Scientist: The target is 7,8-dihydroneopterin aldolase from a Flavobacteriales bacterium: MGKVTVERVRNFEYHGCMPVEEKVGTWFETTVSVEGDLSKAAASDNIHDAINYVDLTDIVNEQMAIRSNLIEHVAQRIIDTIRAKYPELTSIAVSVKKLNAPVKGEVGSVGVEMEWIKS

The starting minibinder is: MVRVRVDPRDAEDIYDHFYPSAKHKGWTLEFDRVNDIFYLDDEGADAFIELLKYNEVDFEELN

The two are predicted to dock like this:
């Protein structure tokens, strides 16, 4: 078993419930980590046998572009999309962080971490 | 072109919060730090003023 991680994918988006968040966006950072059997790709040196981190990045970019009220909803969509594309994975972990949220007071970031584990 | 004078105590923080949106949208945003006056196009000004109101920042729209 092994793990593929794509760290700190950056997207400028408008996720949030507040009206100001519809007009004034901010940067988000998303990290995805998936677990599965990497032995075939490790043996073959063939990208077609691998869990392709470019595909993971594309999924993040696509789902982050769909505006949502809750970042946990976005994180769940990312999990669901990865599960559909890679049904043999044993786990998926997603972290979505909103940077410089337009909240009263000084907050550096707010975020969620969600996971799916195959039972 | 819309001109907005912002409370000097808040002007730099508001600039930092708004600049990423202006850059992403291609809105005009110029900041006169001597007089604490922001110059914006109409679309950017609407969003900028909403940010000021939300953060309860004192400001004045200039003619």
């Amino acid at each position: 078993m092994g793990k593929v991680t794509v760290e700190r994918v950056r997207n400028f988006e408008y996720h949030g419930c507040m009206p100001v968040e519809e007009k004034v966006g901010t940067w988000f950072e998303t990290t995805v980590s998936v677990e599965g059997d990497l032995s075939k790709a490790a043996a073959s040196d063939n990208i077609h046998d691998a869990i392709n981190y470019v595909d993971l990045t594309d999924i993040v970019n696509e789902q982050m572009a769909i505006r949502s009220n809750l970042i946990e909803h976005v994180a769940q969509r990312i999990i669901d999309t990865i599960r559909a594309k890679y049904p043999e994975l044993t786990s998926i972990a997603v972290s979505v962080k909103k940077l410089n949220a337009p909240v009263k007071g000084e907050v550096g970031s707010v975020g969620v971490e969600m996971e799916w584990i195959k039972s | 072109m819309v001109r907005v004078r912002v409370d000097p105590r808040d002007a730099e923080d508001i600039y930092d919060h708004f600049y990423p949106s202006a850059k992403h949208k291609g809105w005009t945003l110029e900041f006169d730090r001597v007089n604490d006056i922001f110059y914006l196009d109409d679309e950017g000004a609407d969003a900028f003023i909403e940010l000021l109101k939300y953060n309860e920042v004192d400001f004045e729209e200039l003619n």

Every structure here, and every gain, loss or tie in binding, is computed rather than measured.

Weaker or stronger: the binder with p.Phe18Leu, p.Asp46Gln and p.Glu50Lys?

Colleague: Weaker, by prediction. The mutations shrink a hydrophobic side chain in the binder's first helix and remove two acids from its second. Neither design docks reliably, so contacts cannot explain the loss.

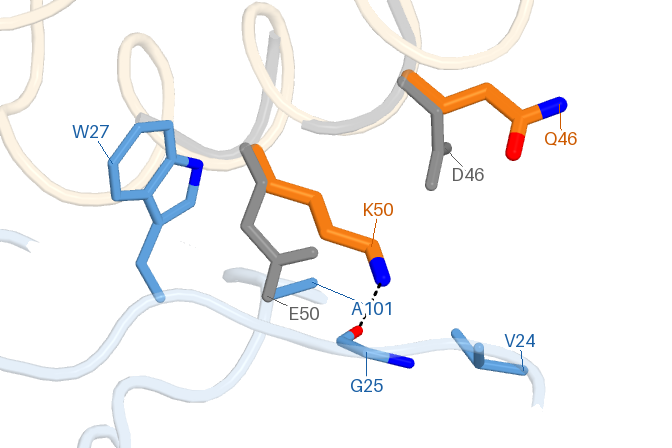
Mutations p.Glu50Lys and p.Asp46Gln, with the old binder overlaid on the new pose, old side chains gray, new ones orange, and target Val24, Gly25, Trp27 and Ala101 blue. Here and below, any dashes link polar atoms that lie close in one sampled model; the text follows the consensus of the predictions, so the two can differ.

Scientist: Should p.Ser21Leu with p.His24Gln and p.Asp46Ser be avoided?

Colleague: Yes, predicted binding drops. These helix mutations leave the binder's placement uncertain, so the cause is unclear.

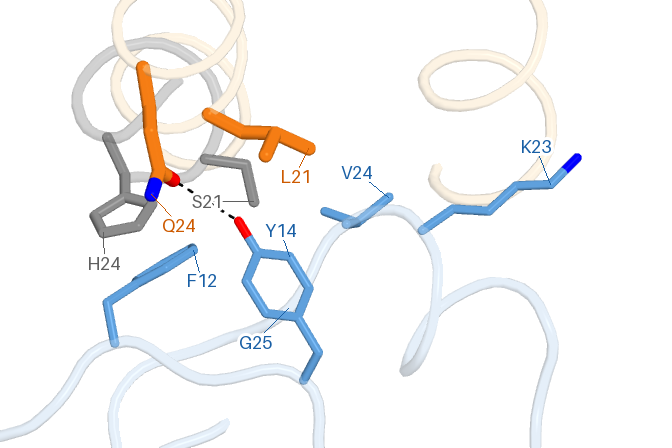
Mutations p.Ser21Leu and p.His24Gln, with target Phe12, Tyr14 and Val24.

Scientist: Tell me what p.Ser21Asp, p.Lys25Met and p.Glu50Lys do to affinity.

Colleague: They are predicted to lower it. Charges change on both helices, again without a trustworthy pose to interpret. The starting design remains the baseline.

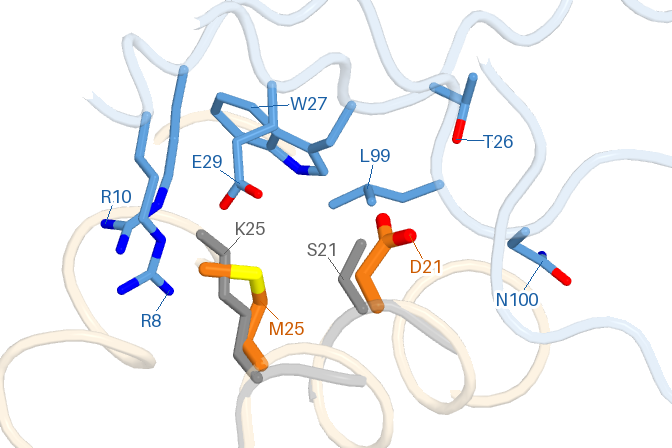
Mutations p.Ser21Asp and p.Lys25Met, with the old binder overlaid on the new pose, and target Arg8, Arg10 and Trp27.

Scientist: Is binding worse or better with p.Ser21Gly, p.His24Lys and p.Asn55His?

Colleague: Far better in the predictions, and a defined pose emerges. In the binder's first helix, Lys24 forms a salt bridge with target Glu13 and hydrogen-bonds to target Phe12's backbone. Binder Gly21 grazes target Phe12, Tyr14 and Val24, perhaps letting the helix approach closely. In the second helix, His55 rests on target Val103. No mutation earns sole credit, and all three enter the baseline.

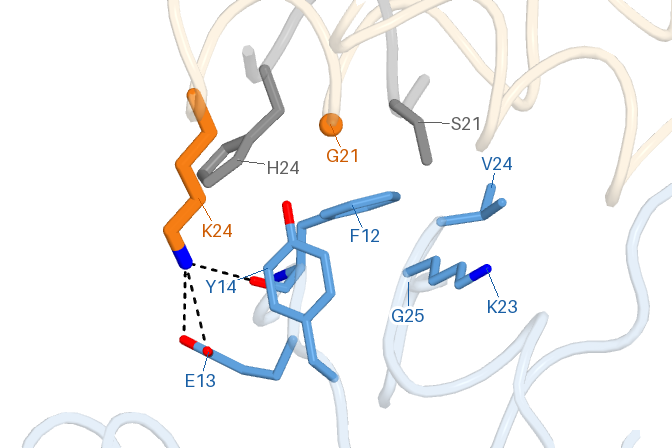
Mutations p.His24Lys and p.Ser21Gly, with target Phe12, Glu13, Tyr14 and Val24.

Scientist: State how p.Lys25Ile, p.Tyr54Gln and p.Glu56Arg alter the interaction.

Colleague: The modelled interaction is greatly diminished, and the pose becomes uncertain. In the baseline, binder Lys25 lies against target Tyr14, binder Tyr54 covers target Met18 and Val20, and binder Glu56's backbone hydrogen-bonds to target Lys104. Disturbing any of these could be responsible.

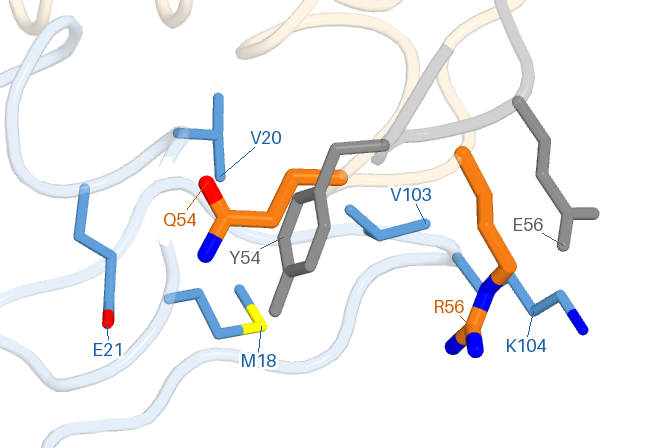
Mutations p.Tyr54Gln and p.Glu56Arg, with target Met18, Val20 and Lys104.

Scientist: Say whether p.Phe48Leu with p.Glu50Met hurts or helps.

Colleague: It helps predicted binding, giving a new baseline. Both sit in the binder's second helix. Glu50 touches only target Val20, whereas methionine reaches target Pro19 and Lys23 too, plausibly suiting their nonpolar carbons. Position 48 has no lasting target contact either way, but could contribute indirectly.

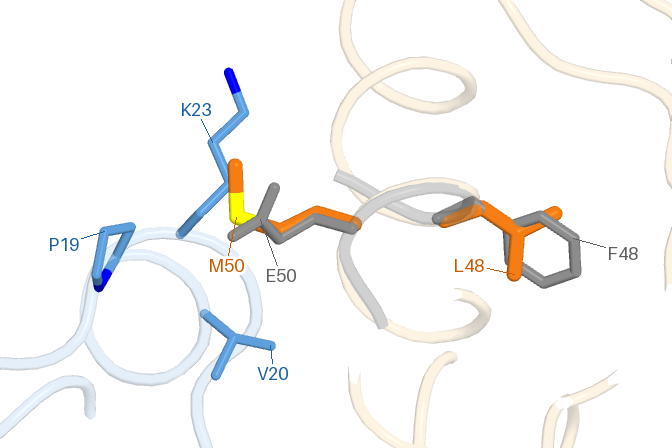
Mutations p.Glu50Met and p.Phe48Leu, with target Pro19, Val20 and Lys23.

Scientist: Weaker or stronger: the binder with p.His17Gln, p.Lys24Arg and p.His55Leu?

Colleague: Weaker, as modelled. In the first helix, Gln17 keeps the hydrogen bond to target Gly25's backbone and trades packing on target Thr26 for a hydrogen bond. Binder Arg24 preserves lysine's bonds and adds contact with target Tyr14. Binder Leu55 still meets target Val103 but loses a backbone hydrogen bond to target Lys104, while binder Asp10 gains a bond to that residue. These mixed changes offer no clear cause.

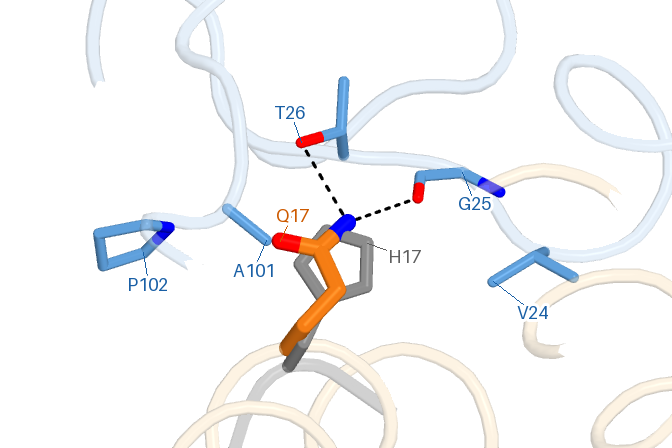
Mutation p.His17Gln, with target Gly25, Thr26 and Ala101.

Scientist: Should p.Pro20Ile with p.Met50Glu be avoided?

Colleague: As a pair on this baseline, yes: predicted binding drops. In the first helix, Ile20 contacts target Phe12 and Trp27 as proline does. Binder Glu50 exchanges methionine's packing for a salt bridge with target Lys23, and binder His55 gains a hydrogen bond to target Glu106. Those polar gains may not repay the lost packing.

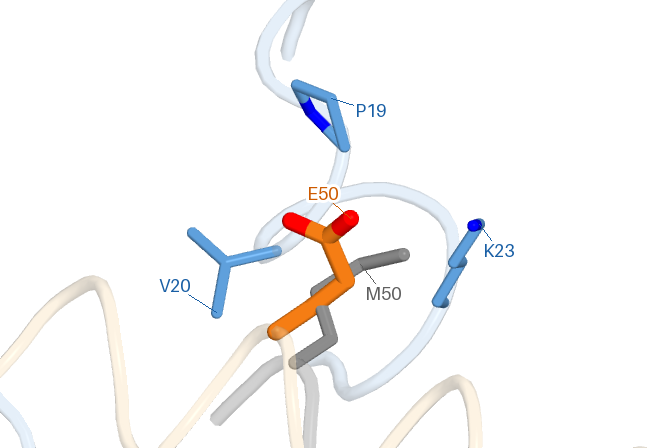
Mutation p.Met50Glu, with target Pro19, Val20 and Lys23.

Scientist: Tell me what p.Pro20Ile, p.Trp27Tyr and p.Met50Glu do to affinity.

Colleague: They raise predicted affinity, and all three join the baseline. Only p.Trp27Tyr separates this variant from the previous one, so it makes the difference here. The binder's loop tryptophan merely brushes target Lys23, whereas tyrosine, with its hydroxyl, hydrogen-bonds to that residue's backbone.

The surroundings seem to settle too. Binder Glu50 lies against target Pro19 and Val20, binder Asp46 forms a salt bridge with target Lys23, binder Lys25 bonds to target Glu22's backbone, and binder His17 reaches target Phe12.

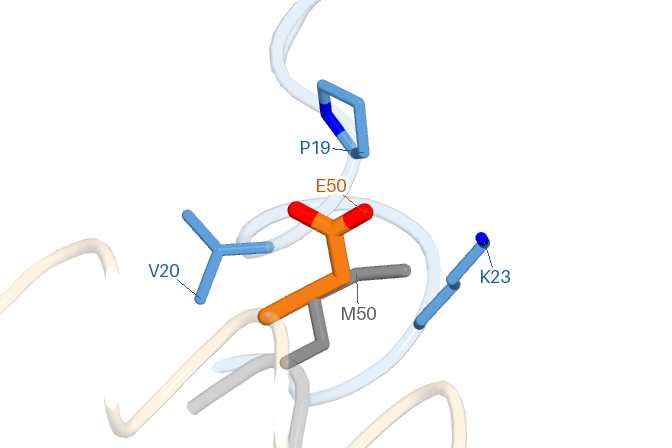
Mutation p.Met50Glu, with target Pro19, Val20 and Lys23.

Scientist: Is binding worse or better with p.Tyr19Leu, p.Val34Arg and p.Asp46Val?

Colleague: Neither; predicted binding is about the same, so the baseline stays. Binder Val46 replaces the salt bridge to target Lys23 with packing, perhaps an even trade. Binder positions 19, in the first helix, and 34, in a loop, make no persistent target contact before or after.

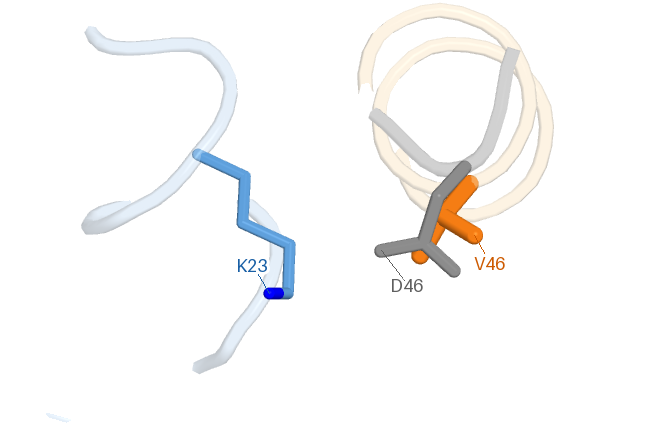
Mutation p.Asp46Val, with target Lys23.

Scientist: State how p.Val2Ile, p.Val34Arg and p.Asp46Val alter the interaction.

Colleague: They leave the computed interaction essentially unaltered. Binder position 2, in the first strand, stays off the interface, as does 34. Valine at 46 again leans on target Lys23.

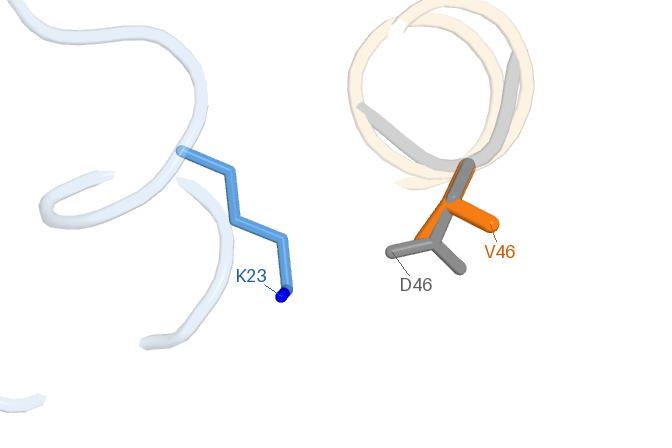
Mutation p.Asp46Val, with target Lys23.

Scientist: Say whether p.Tyr19Leu, p.Asp41Asn and p.Asp46Val hurt or help.

Colleague: Neither, by prediction. Binder loop position 41 engages the target steadily as neither acid nor amide, and position 46 makes the same trade.

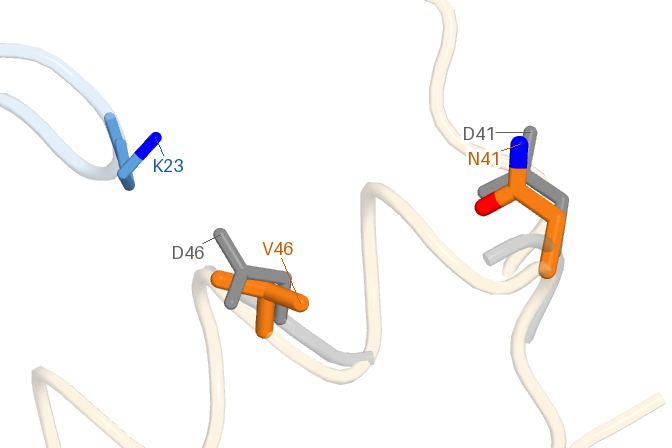
Mutations p.Asp46Val and p.Asp41Asn, with target Lys23.

Scientist: Weaker or stronger: the binder with just p.Tyr19Leu and p.Asp46Val?

Colleague: Neither, as modelled. Packing again replaces the salt bridge to target Lys23, suggesting that bridge is dispensable. None of these neutral variants is carried forward.

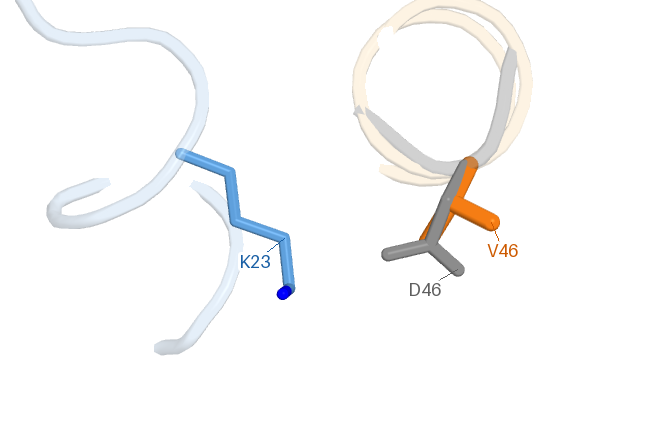
Mutation p.Asp46Val, with target Lys23.

Scientist: Should p.Ile14Phe with p.Glu56Asp be avoided?

Colleague: Yes, predicted binding drops sharply. In the first helix, Phe14 still meets target Val103, though its ring may fit less well. In the binder's loop, Asp56 loses the backbone hydrogen bond to target Lys104. Binder Glu50 also leaves target Pro19, while binder His17 gains target Pro102, hinting at a shifted fit. Either mutation could be responsible.

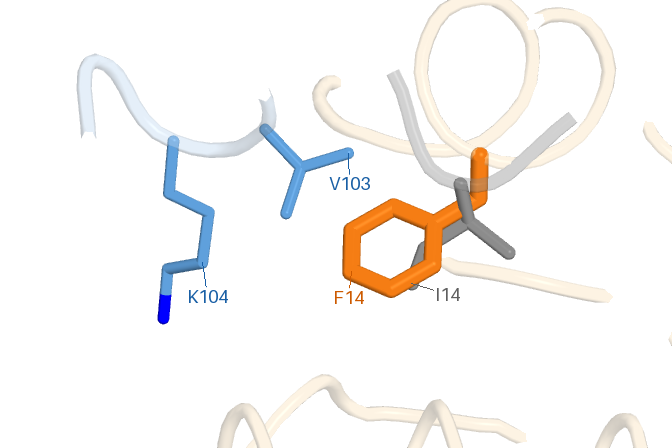
Mutation p.Ile14Phe, with target Val103 and Lys104.

Scientist: Tell me what p.His17Trp and p.Glu56Trp do to affinity.

Colleague: They lower expected affinity greatly. Binder Trp17 spreads onto target Trp27, Asn100 and Pro102, but loses histidine's contact with target Phe12 and its hydrogen bond to target Gly25. Broader packing may not replace that precise fit. Binder Trp56 keeps the backbone bond to target Lys104, yet could share the blame.

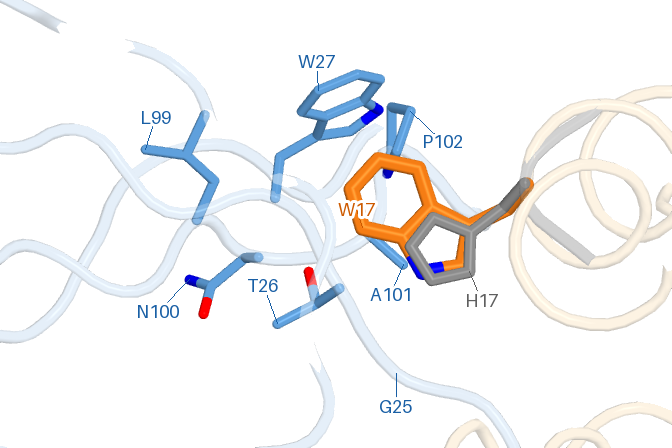
Mutation p.His17Trp, with target Gly25, Trp27, Asn100 and Pro102.

Scientist: Is binding worse or better with p.Gly21Ala, p.Tyr54Ile and p.Glu56Asp?

Colleague: Far worse, by prediction. Binder Ala21 presses against target Phe12 and Val24 and loses glycine's backbone hydrogen bond to target Tyr14. Lacking tyrosine's reach, binder Ile54 leaves target Met18 and only skims target Val20. Binder Asp56 keeps its backbone bond this time, while binder Asp46 loses its salt bridge.

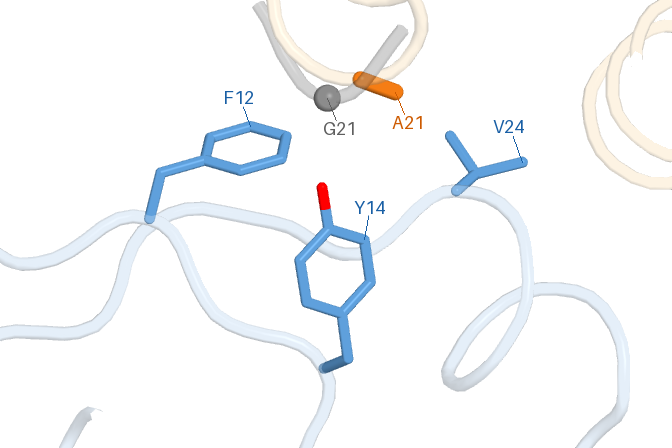
Mutation p.Gly21Ala, with target Phe12, Tyr14 and Val24.

Scientist: State how p.Ile20Pro and p.Gly21Ser alter the interaction.

Colleague: The modelled interaction is diminished. Binder Pro20 retains contact with target Phe12 and Trp27. Binder Ser21 hydrogen-bonds to target Tyr14 and Val24 and adds packing, but binder Lys25, Tyr27 and His55 lose their bonds to target Glu22, Lys23 and Glu106, respectively. Even a small side chain at 21 may displace the helix, though proline could contribute.

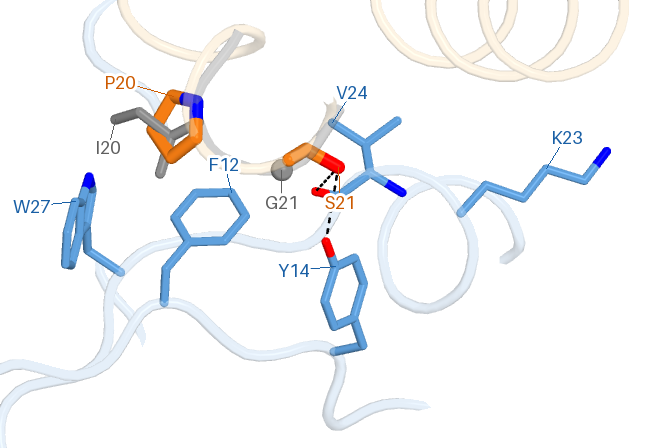
Mutations p.Gly21Ser and p.Ile20Pro, with target Phe12, Tyr14, Val24 and Trp27.

Scientist: Which design is best overall?

Colleague: The baseline carrying p.Pro20Ile, p.Ser21Gly, p.His24Lys, p.Trp27Tyr, p.Phe48Leu and p.Asn55His, with position 50 back to glutamate. It is predicted to bind far better than the start, through a confidently modelled interface.

Its sequence is: MVRVRVDPRDAEDIYDHFYIGAKKKGYTLEFDRVNDIFYLDDEGADALIELLKYHEVDFEELN

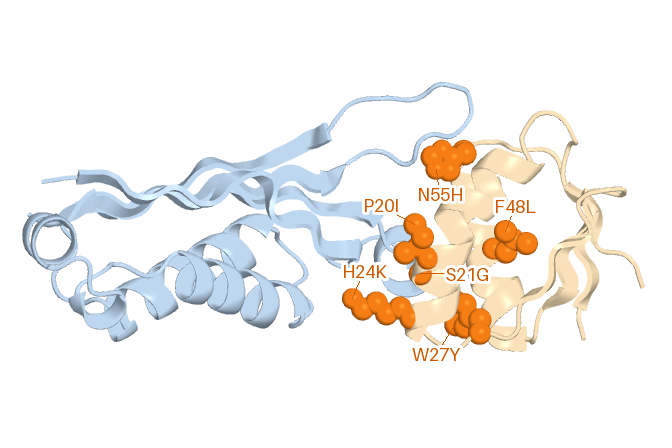
The final complex, with the target pale blue, the binder pale orange and side chains that differ from the start as orange spheres.

Scientist: What does this target want from a binder?

Colleague: The predictions favor a close-fitting first helix: glycine at 21 beside target Tyr14, lysine at 24 pairing with target Glu13, histidine at 17 bonding to target Gly25, and isoleucines at 14 and 20 against nonpolar surfaces. They favor tyrosine at loop position 27 to reach target Lys23's backbone. On the second helix, they favor an aromatic at 54 over target Met18 and Val20, histidine at 55 against target Val103, and a side chain at 50 that covers target Pro19 and Val20.

Binder positions 2, 19, 34, 41 and 46 tolerate the mutations tried on the best design. The predictions discourage any side chain at 21, larger rings at 14 or 17, losing the ring at 54, and replacing binder Glu56. Those cautions remain inferences, since each comes from variants with several mutations.